The target was the antitoxin Xre/MbcA/ParS toxin-binding domain-containing protein from Mycobacteriaceae.

Target sequence: MLGSFDEAVGPFYDADGVARRMRLTTQTVRRRAQSHRLLACPTAEGRLVFPVFQFNPDGTAVAGLEHVLTALASGTQDRWQVALWLSTPNDQFNGRTPCDALKAGASVAVQSVAEQTADRWRH

Starting minibinder sequence: SLLEYRKRAFESAAEEFEKNPTEETLERLKSSYYKLMKQMRKEPGVTAKELQKYFQLFERTLFKYSKQ

In silico complex, binder last:
Amino acid sequence: MLGSFDEAVGPFYDADGVARRMRLTTQTVRRRAQSHRLLACPTAEGRLVFPVFQFNPDGTAVAGLEHVLTALASGTQDRWQVALWLSTPNDQFNGRTPCDALKAGASVAVQSVAEQTADRWRH
Amino acid sequence: SLLEYRKRAFESAAEEFEKNPTEETLERLKSSYYKLMKQMRKEPGVTAKELQKYFQLFERTLFKYSKQ
């Protein structure tokens, strides 16, 4: 049970929901999560949930997401921390979330801030 | 409660790190943050605003120290 994370990060698809939306197999969806092309957060039971904010209306992942996820993975293994970063208003993006900045086309700037962020998360 | 203990420990670690940024105070800040977030994930009464408040405090503390 994740309490307030549903409100801060959600809503979510499960792997079958993502597969249906992207017209992929669930196995391919899981592989994309493993390769940082999609963001998946493990529940306490070990199932993967996929924050809806990472998807465009047409079912594709937000442009630039893979590079941002790759950068943040170097700073933490906690995928909920990554999800929270992407969904929390950030002064470096004029009060927008990093995900909203990606959707607005600022992928190079978001990737740069993600790299700096991952460095601060590393010891 | 354990949750309130974790909140106070994190807030204290953040204060100490801002006053005296060393490797040791940085490690205590990070450790207390991760323990607090783990506890918050277990608590049914924690709101999204409360979760984001502590996340933002952690991020701003690290950013202010390491960036400019």

Every structure and every effect on binding described here came from computation, not experiment.

In round 1, the F63L variant showed far poorer predicted binding than the starting design, which remained the parent. Phe63, on the binder's third helix, had rested against the target's Gln92. Leucine is also hydrophobic but lacks the broad, flat ring, so a poorer fit may have been responsible. The variant could not be placed reliably on the target, which left that explanation unconfirmed.

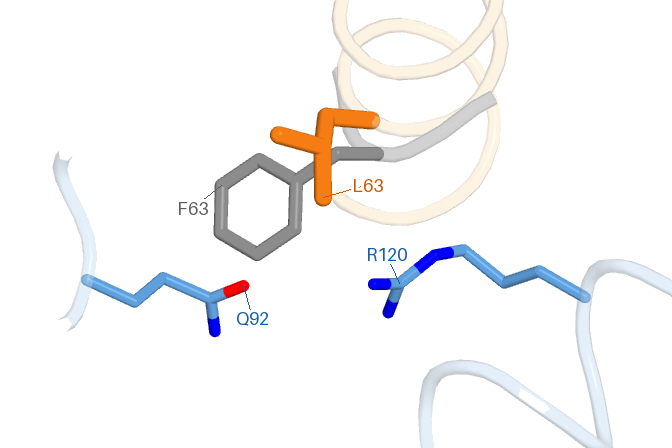
F63L overlaid on the parent's pose, with the old side chain in gray, the new one in orange and target residues Gln92 and Arg120 in blue. Here and below, any dashes link polar atoms that lie close in one sampled model; the text counts only contacts that most of the models share.

With E27S+V46T installed in round 2, the design was predicted to be a greatly inferior binder, and both swaps were dropped. The binder's Glu27, on the second helix, had no stable partner on the target, while its loop residue Val46 lay against the target's Ser4. Threonine keeps valine's branched shape but trades a methyl group for a hydroxyl. No trustworthy bound structure emerged, and neither swap could be blamed alone.

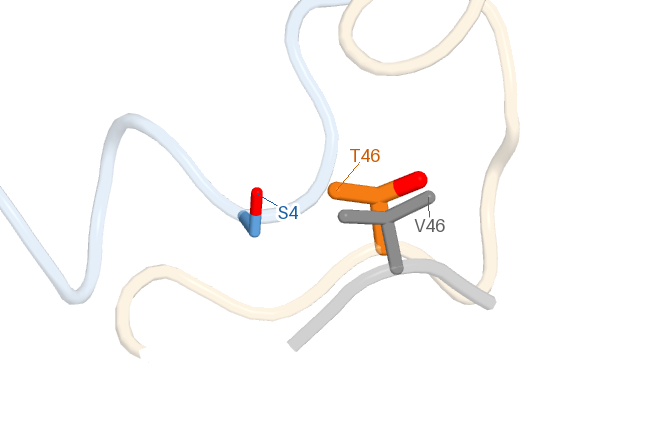
V46T overlaid on the parent's pose, beside target residue Ser4.

Carrying P44W+Q52N in round 3, the binder was expected to bind much more weakly than the parent, which was kept. Its loop position 44 made no lasting target contact as proline or tryptophan. Its Gln52 had only grazed the target, whereas the shorter Asn52 formed a hydrogen bond to the target's Thr88. Elsewhere, however, the salt bridge from binder Arg60 to target Asp91 disappeared, a reminder that a new bond must be weighed against the whole interface.

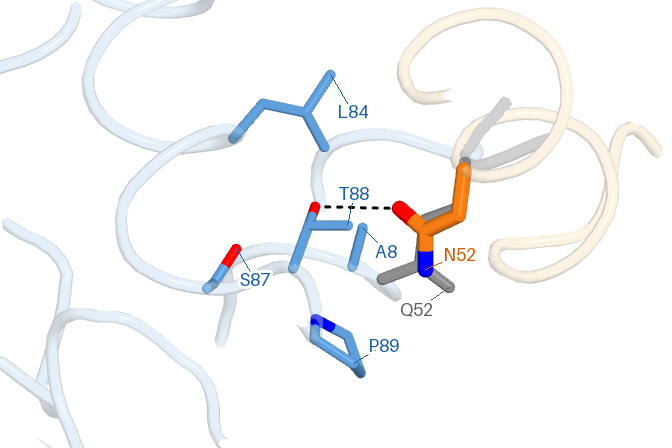
Q52N among target residues Ala8, Leu84, Ser87, Thr88 and Pro89.

Against the target, R41M made for a better modelled binder in round 4 and was carried forward. Arg41, on the binder's second helix, had leaned on the target's Phe5 and formed a salt bridge with its Asp78. Methionine gave up the charge pair but contacted both Phe5 and the target's Trp80, and the binder's Met37 also settled against Phe5. In this parent, the extra nonpolar packing apparently outweighed the salt bridge.

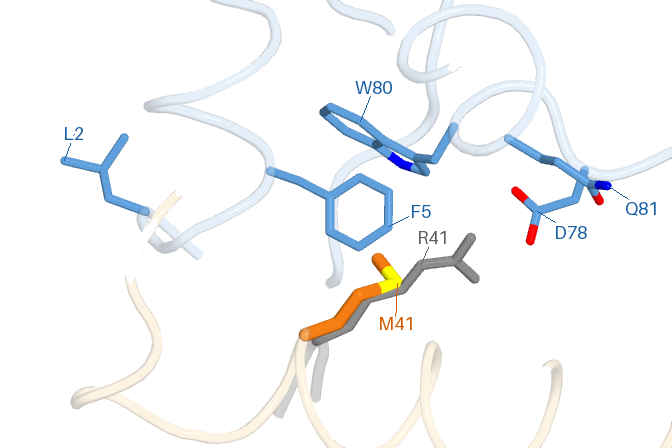
R41M with target residues Leu2, Phe5, Asp78, Trp80 and Gln81.

In round 5, the computed effect of A9E+M41R on binding was unfavorable, so the parent kept Met41. Binder position 9, on the first helix, held no steady target contact before or after. The restored arginine paired with target Asp78 and still reached target Phe5 and Trp80, and binder Lys30 gained a hydrogen bond to the backbone of target Arg122. Yet binder Met37 left Phe5, and binder Phe63 left target Arg120. That lost packing may have mattered, though a cost from A9E could not be excluded.

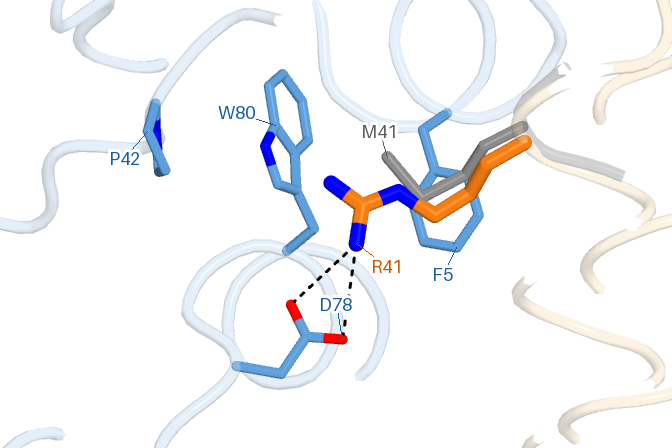
M41R with target residues Phe5, Pro42, Asp78 and Trp80.

The M40F+V46A+E59N variant of round 6 showed better predicted binding and became the parent. The binder's Phe40, like the methionine before it, only brushed the target near Ser4, and its Ala46 touched that serine more lightly than valine had. Binder Asn59 kept glutamate's hydrogen bond to target Trp121 while shedding its charge and its packing on the ring. Binder Phe63 also gained contact with target Gln116. These modest shifts did not reveal which swap helped.

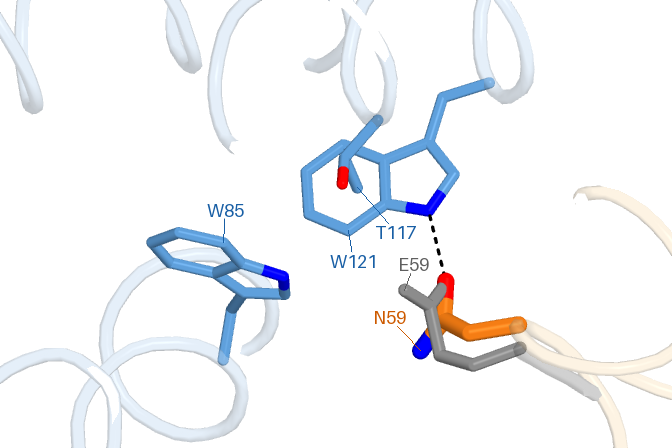
E59N beside target residues Trp85, Thr117 and Trp121.

With Y33N+M41R installed in round 7, the design was predicted to be a superior binder, and both swaps were adopted. Binder Tyr33 had skimmed target Gln81, whereas Asn33 had no regular partner. Binder Arg41 stayed on target Phe5 and exchanged methionine's contact with Trp80 for the Asp78 salt bridge. The binder's Lys30 and Phe55 gained packing on the target's His123 and Gln81, respectively, and a backbone hydrogen bond linked binder Phe40 to target Ser4. M41R had now accompanied both a loss and a gain, suggesting that its companion swap or the surrounding sequence tipped the balance.

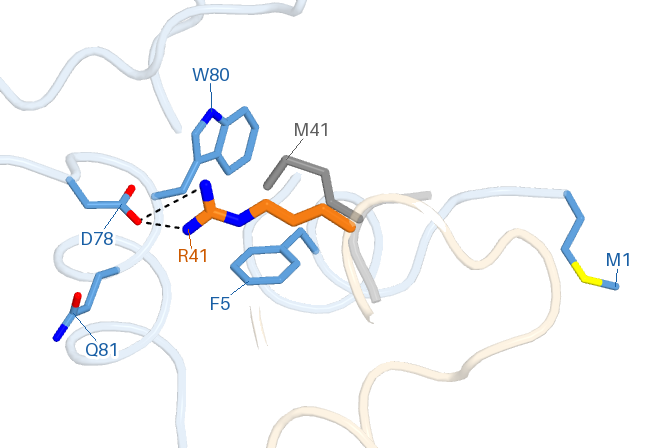
M41R with target residues Met1, Phe5, Asp78, Trp80 and Gln81.

Carrying K30Q in round 8, the binder was expected to bind about as well as the parent, which stayed in place. Its Lys30 had hydrogen-bonded to the target backbone from Arg120 through His123 and lain against His123. Glutamine preserved that packing and the bonds to Arg120 and Trp121. Backbone carbonyls accept hydrogen bonds from neutral amides as well as charged amines, so a positive charge seemed dispensable.

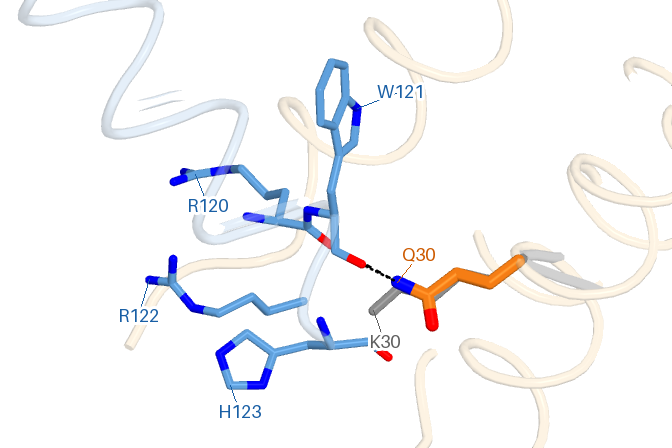
K30Q beside target residues Arg120, Trp121, Arg122 and His123.

In round 9, G45H+A48I made for a worse modelled binder and was discarded. Binder His45 lost glycine's faint contact with target Met1. At the start of the binder's third helix, Ile48 still touched target Glu7 and Ala8 but lacked alanine's backbone hydrogen bond to Glu7. Although binder Arg41 reached target Trp80, hydrogen bonds from binder Lys30 to target Arg120 and binder Phe40 to target Ser4 vanished, as did the packing of binder Gln52 on Ala8. Isoleucine's bulk may have shifted the helix, or replacing glycine may have strained the loop.

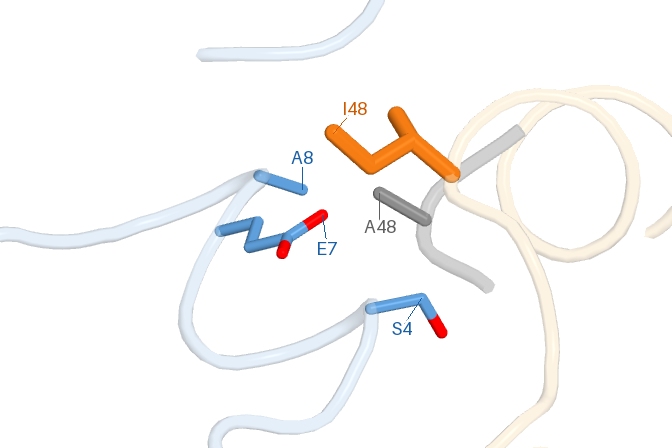
A48I beside target residues Ser4, Glu7 and Ala8.

The computed effect of F63D on binding in round 10 was roughly neutral, and the parent kept Phe63. That ring had by now spread across the target's Gln92, Gln116, Thr117 and Arg120. Aspartate retained only Arg120 but added a salt bridge to it, which plausibly repaid the lost packing. Leucine, tried in an earlier parent, could have offered no such compensation.

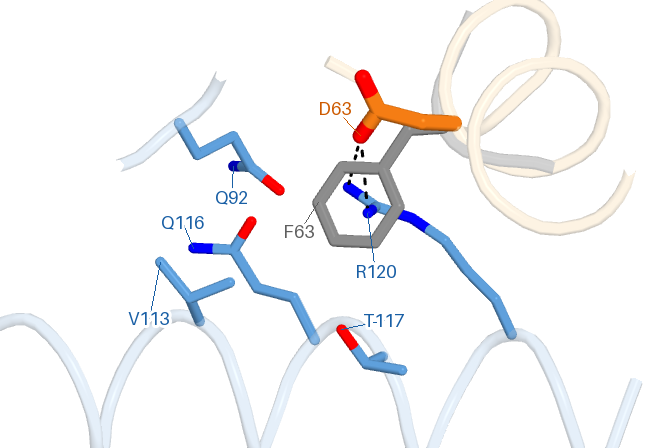
F63D among target residues Gln92, Val113, Gln116, Thr117 and Arg120.

In round 11, the R60K variant showed essentially unchanged predicted binding and was not taken forward. Lysine maintained arginine's salt bridge to target Asp91, although binder Phe55 slipped off target Thr88. Either long, positively charged side chain appeared to satisfy the aspartate.

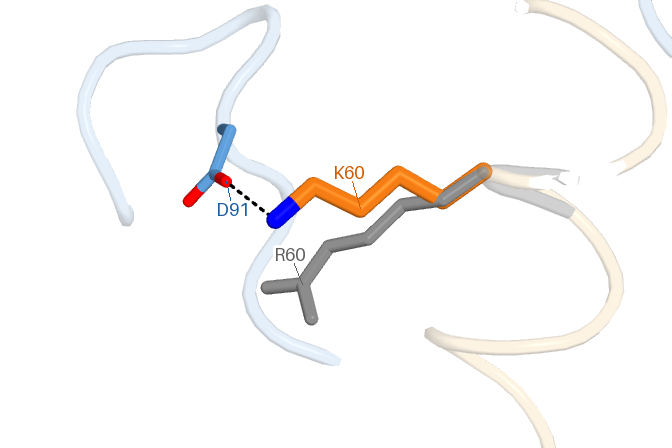
R60K beside target residue Asp91.

With K30R+L51A+Q52H installed in round 12, the design was predicted to be an inferior binder, and the parent stood. Binder Arg30 kept most of lysine's backbone bonds and lay along target Trp121, Arg122 and His123. Binder Leu51 had nestled among target Ser4, Phe5 and Leu84, but alanine scarcely reached Ser4 and Phe5. Binder His52 stayed on target Ala8 and Thr88 and added Pro89, while losing glutamine's hydrogen bond to the Ser87 backbone. Binder Phe40 and Arg41 gained packing on target Phe5 and Trp80, respectively. The space vacated by leucine was a plausible cost, though it was not tested alone.

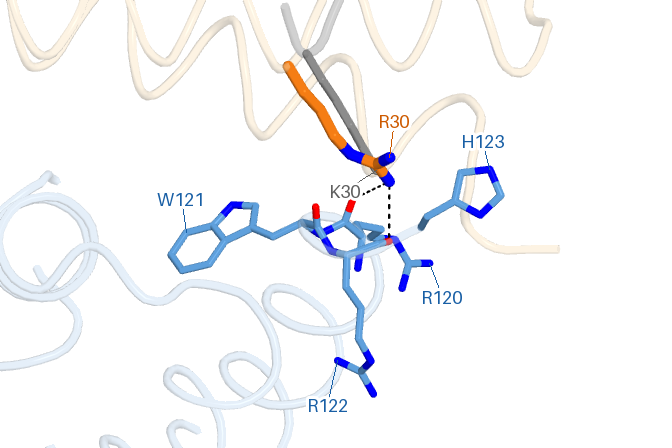
K30R beside target residues Arg120, Trp121, Arg122 and His123.

Carrying K30D+F40H in round 13, the binder was expected to bind more weakly than the parent, and neither swap was kept. Its His40 preserved the backbone hydrogen bond with target Ser4. Its Asp30 still touched target His123 but lost all of lysine's bonds to the target backbone. Aspartate is short and, when charged, cannot donate side-chain hydrogen bonds to carbonyls, which offered a possible explanation without clearing F40H.

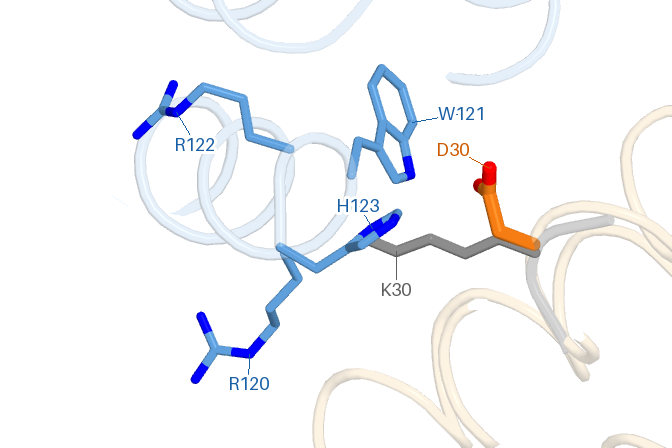
K30D beside target residues Arg120, Trp121, Arg122 and His123.

In round 14, K35L made for a practically unchanged modelled binder, and the parent retained lysine. Neither side chain at this position on the binder's second helix engaged the target consistently, so the added hydrophobic surface presumably had nothing there to cover.

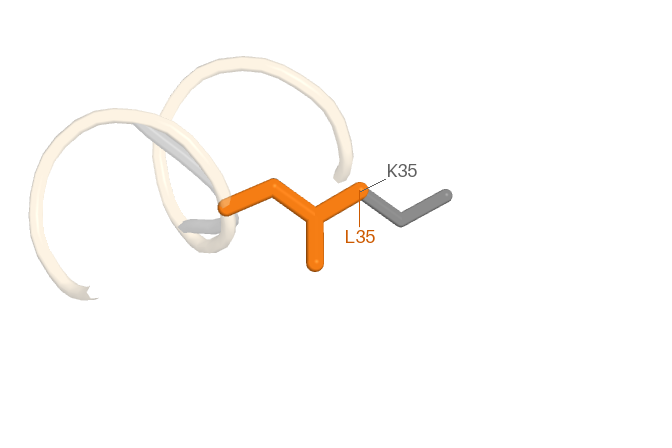
K35L, with no target residue close enough to be drawn.

The computed effect of A48D on binding in round 15 was strongly unfavorable, and the swap was rejected. Binder Ala48 had sat against target Glu7 and Ala8, close enough for a backbone hydrogen bond to Glu7. The variant yielded no dependable binding arrangement. A larger, negative side chain beside a glutamate could have brought both crowding and repulsion, and crowding would also fit the earlier loss involving isoleucine.

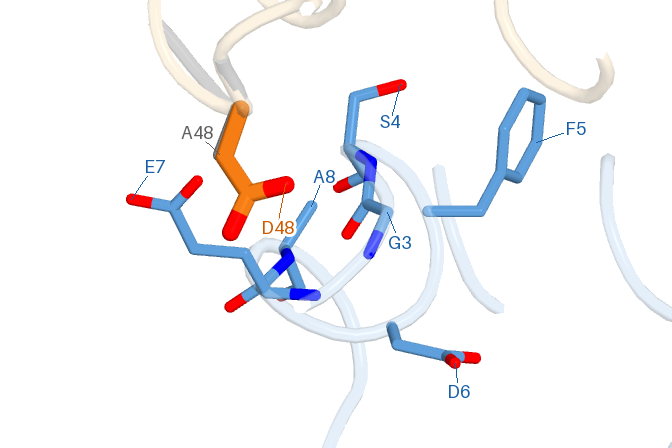
A48D overlaid on the parent's pose, beside target residues Gly3 through Ala8.

The A46I+Q52D+R60A variant of round 16 showed far poorer predicted binding and was set aside. Its placement on the target was too uncertain to read, leaving only the parent's contacts as clues. Binder Ala46 had lightly touched target Ser4, binder Gln52 had contacted target Ala8, Thr88 and the Ser87 backbone, and binder Arg60 had paired with target Asp91. Alanine could not sustain that salt bridge, and aspartate lacks glutamine's reach and donor group, so several losses may have compounded.

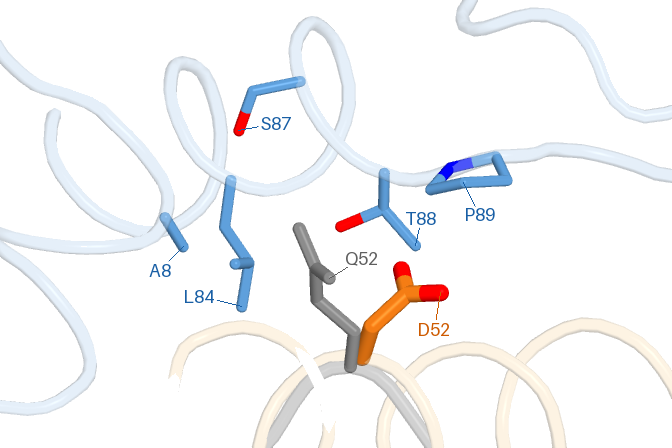
Q52D overlaid on the parent's pose, among target residues Ala8, Leu84, Ser87, Thr88 and Pro89.

Carrying S66K in round 17, the binder was expected to bind much like the parent, which was retained. Ser66, near the end of the binder's third helix, had rested against target Arg120, whereas lysine found no lasting partner. The serine's contact apparently contributed little.

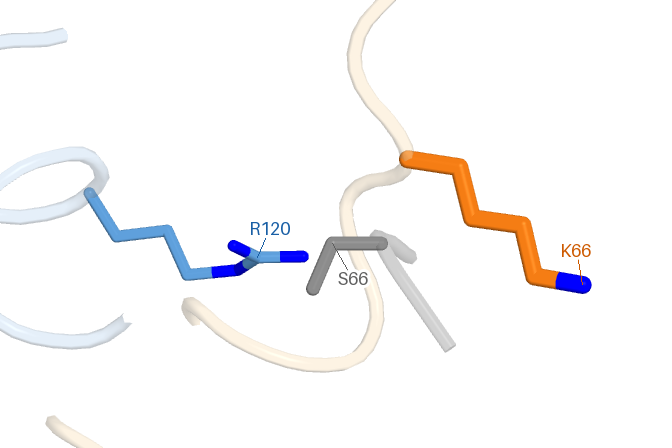
S66K beside target residue Arg120.

Against the target, K30Y+L51W+K67Q made for a much worse modelled binder in round 18 and was dropped. Binder Tyr30 stayed against target His123 and bonded to the backbone there and at Arg120, but no longer at Trp121 or Arg122. Binder Trp51 kept leucine's partners and added target Ala8, while binder position 67 only grazed Arg120 before and after. Nearby, binder Ala48 lost its backbone bond to target Glu7, and binder Gln52 left Ala8. Tryptophan may have wedged this region apart, although the other swaps could have shared the cost.

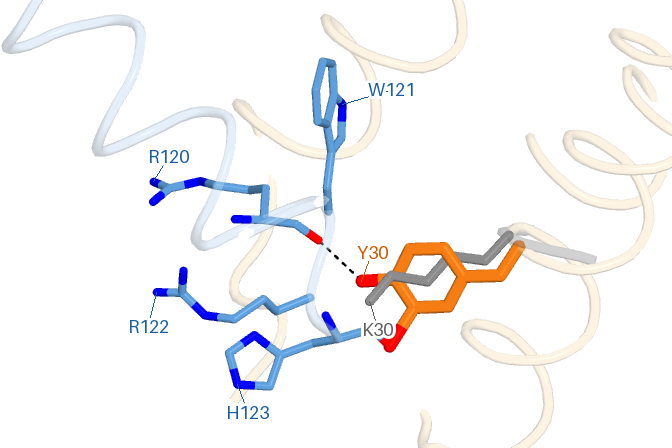
K30Y beside target residues Arg120, Trp121, Arg122 and His123.

The best design overall came from round 7 and was predicted to bind far better than the start, with a confidently modelled interface. It carried Y33N+M40F+V46A+E59N, with position 41 back at its original arginine.

Final sequence: SLLEYRKRAFESAAEEFEKNPTEETLERLKSSNYKLMKQFRKEPGATAKELQKYFQLFNRTLFKYSKQ

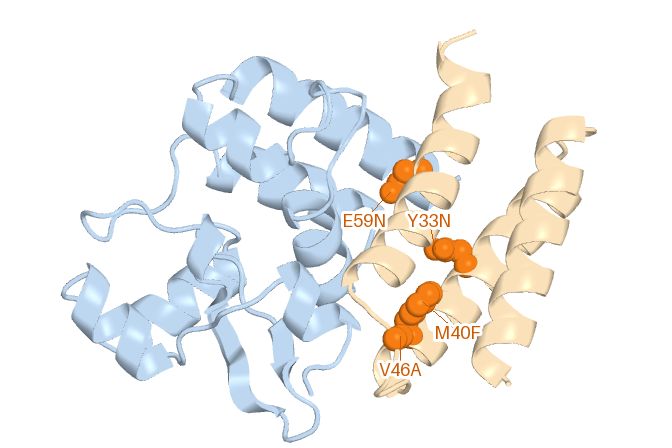
The whole final complex, with the target in pale blue, the binder in pale orange and the side chains that differ from the start as orange spheres.

The predictions favored a binder whose third helix carried most of the interface. That meant a small alanine at 48 against target Glu7 and Ala8, and a medium-sized hydrophobic residue such as leucine at 51 against target Phe5 and Leu84. Glutamine suited position 52, where it reached the backbone of target Ser87, although its replacements were tested only in combinations. Binder Phe55 and Phe58 covered target Trp121, with Phe55 extending to Leu84 and Trp85, and binder Gln56 bonded to the backbone of target Pro89, but these positions were never varied. Further along, the favored design offered asparagine at 59 for a hydrogen bond to Trp121 and a positive side chain at 60 for target Asp91. Either phenylalanine or aspartate served at 63 beside target Arg120.

On the binder's second helix, the predictions favored a flexible hydrogen-bond donor at 30, lysine or glutamine, for the backbone at the end of the target chain. Position 41 called for a long side chain against target Phe5, with methionine and arginine each appearing in an improved design. Binder positions 35 and 66 tolerated the swaps tried. The clearest things to avoid were aspartate at 48 and, at least in the starting design, leucine at 63. The combined swaps also argued, less firmly, against bulk at 48, a much smaller or larger residue at 51, an acid at 30 and removal of the charge at 60.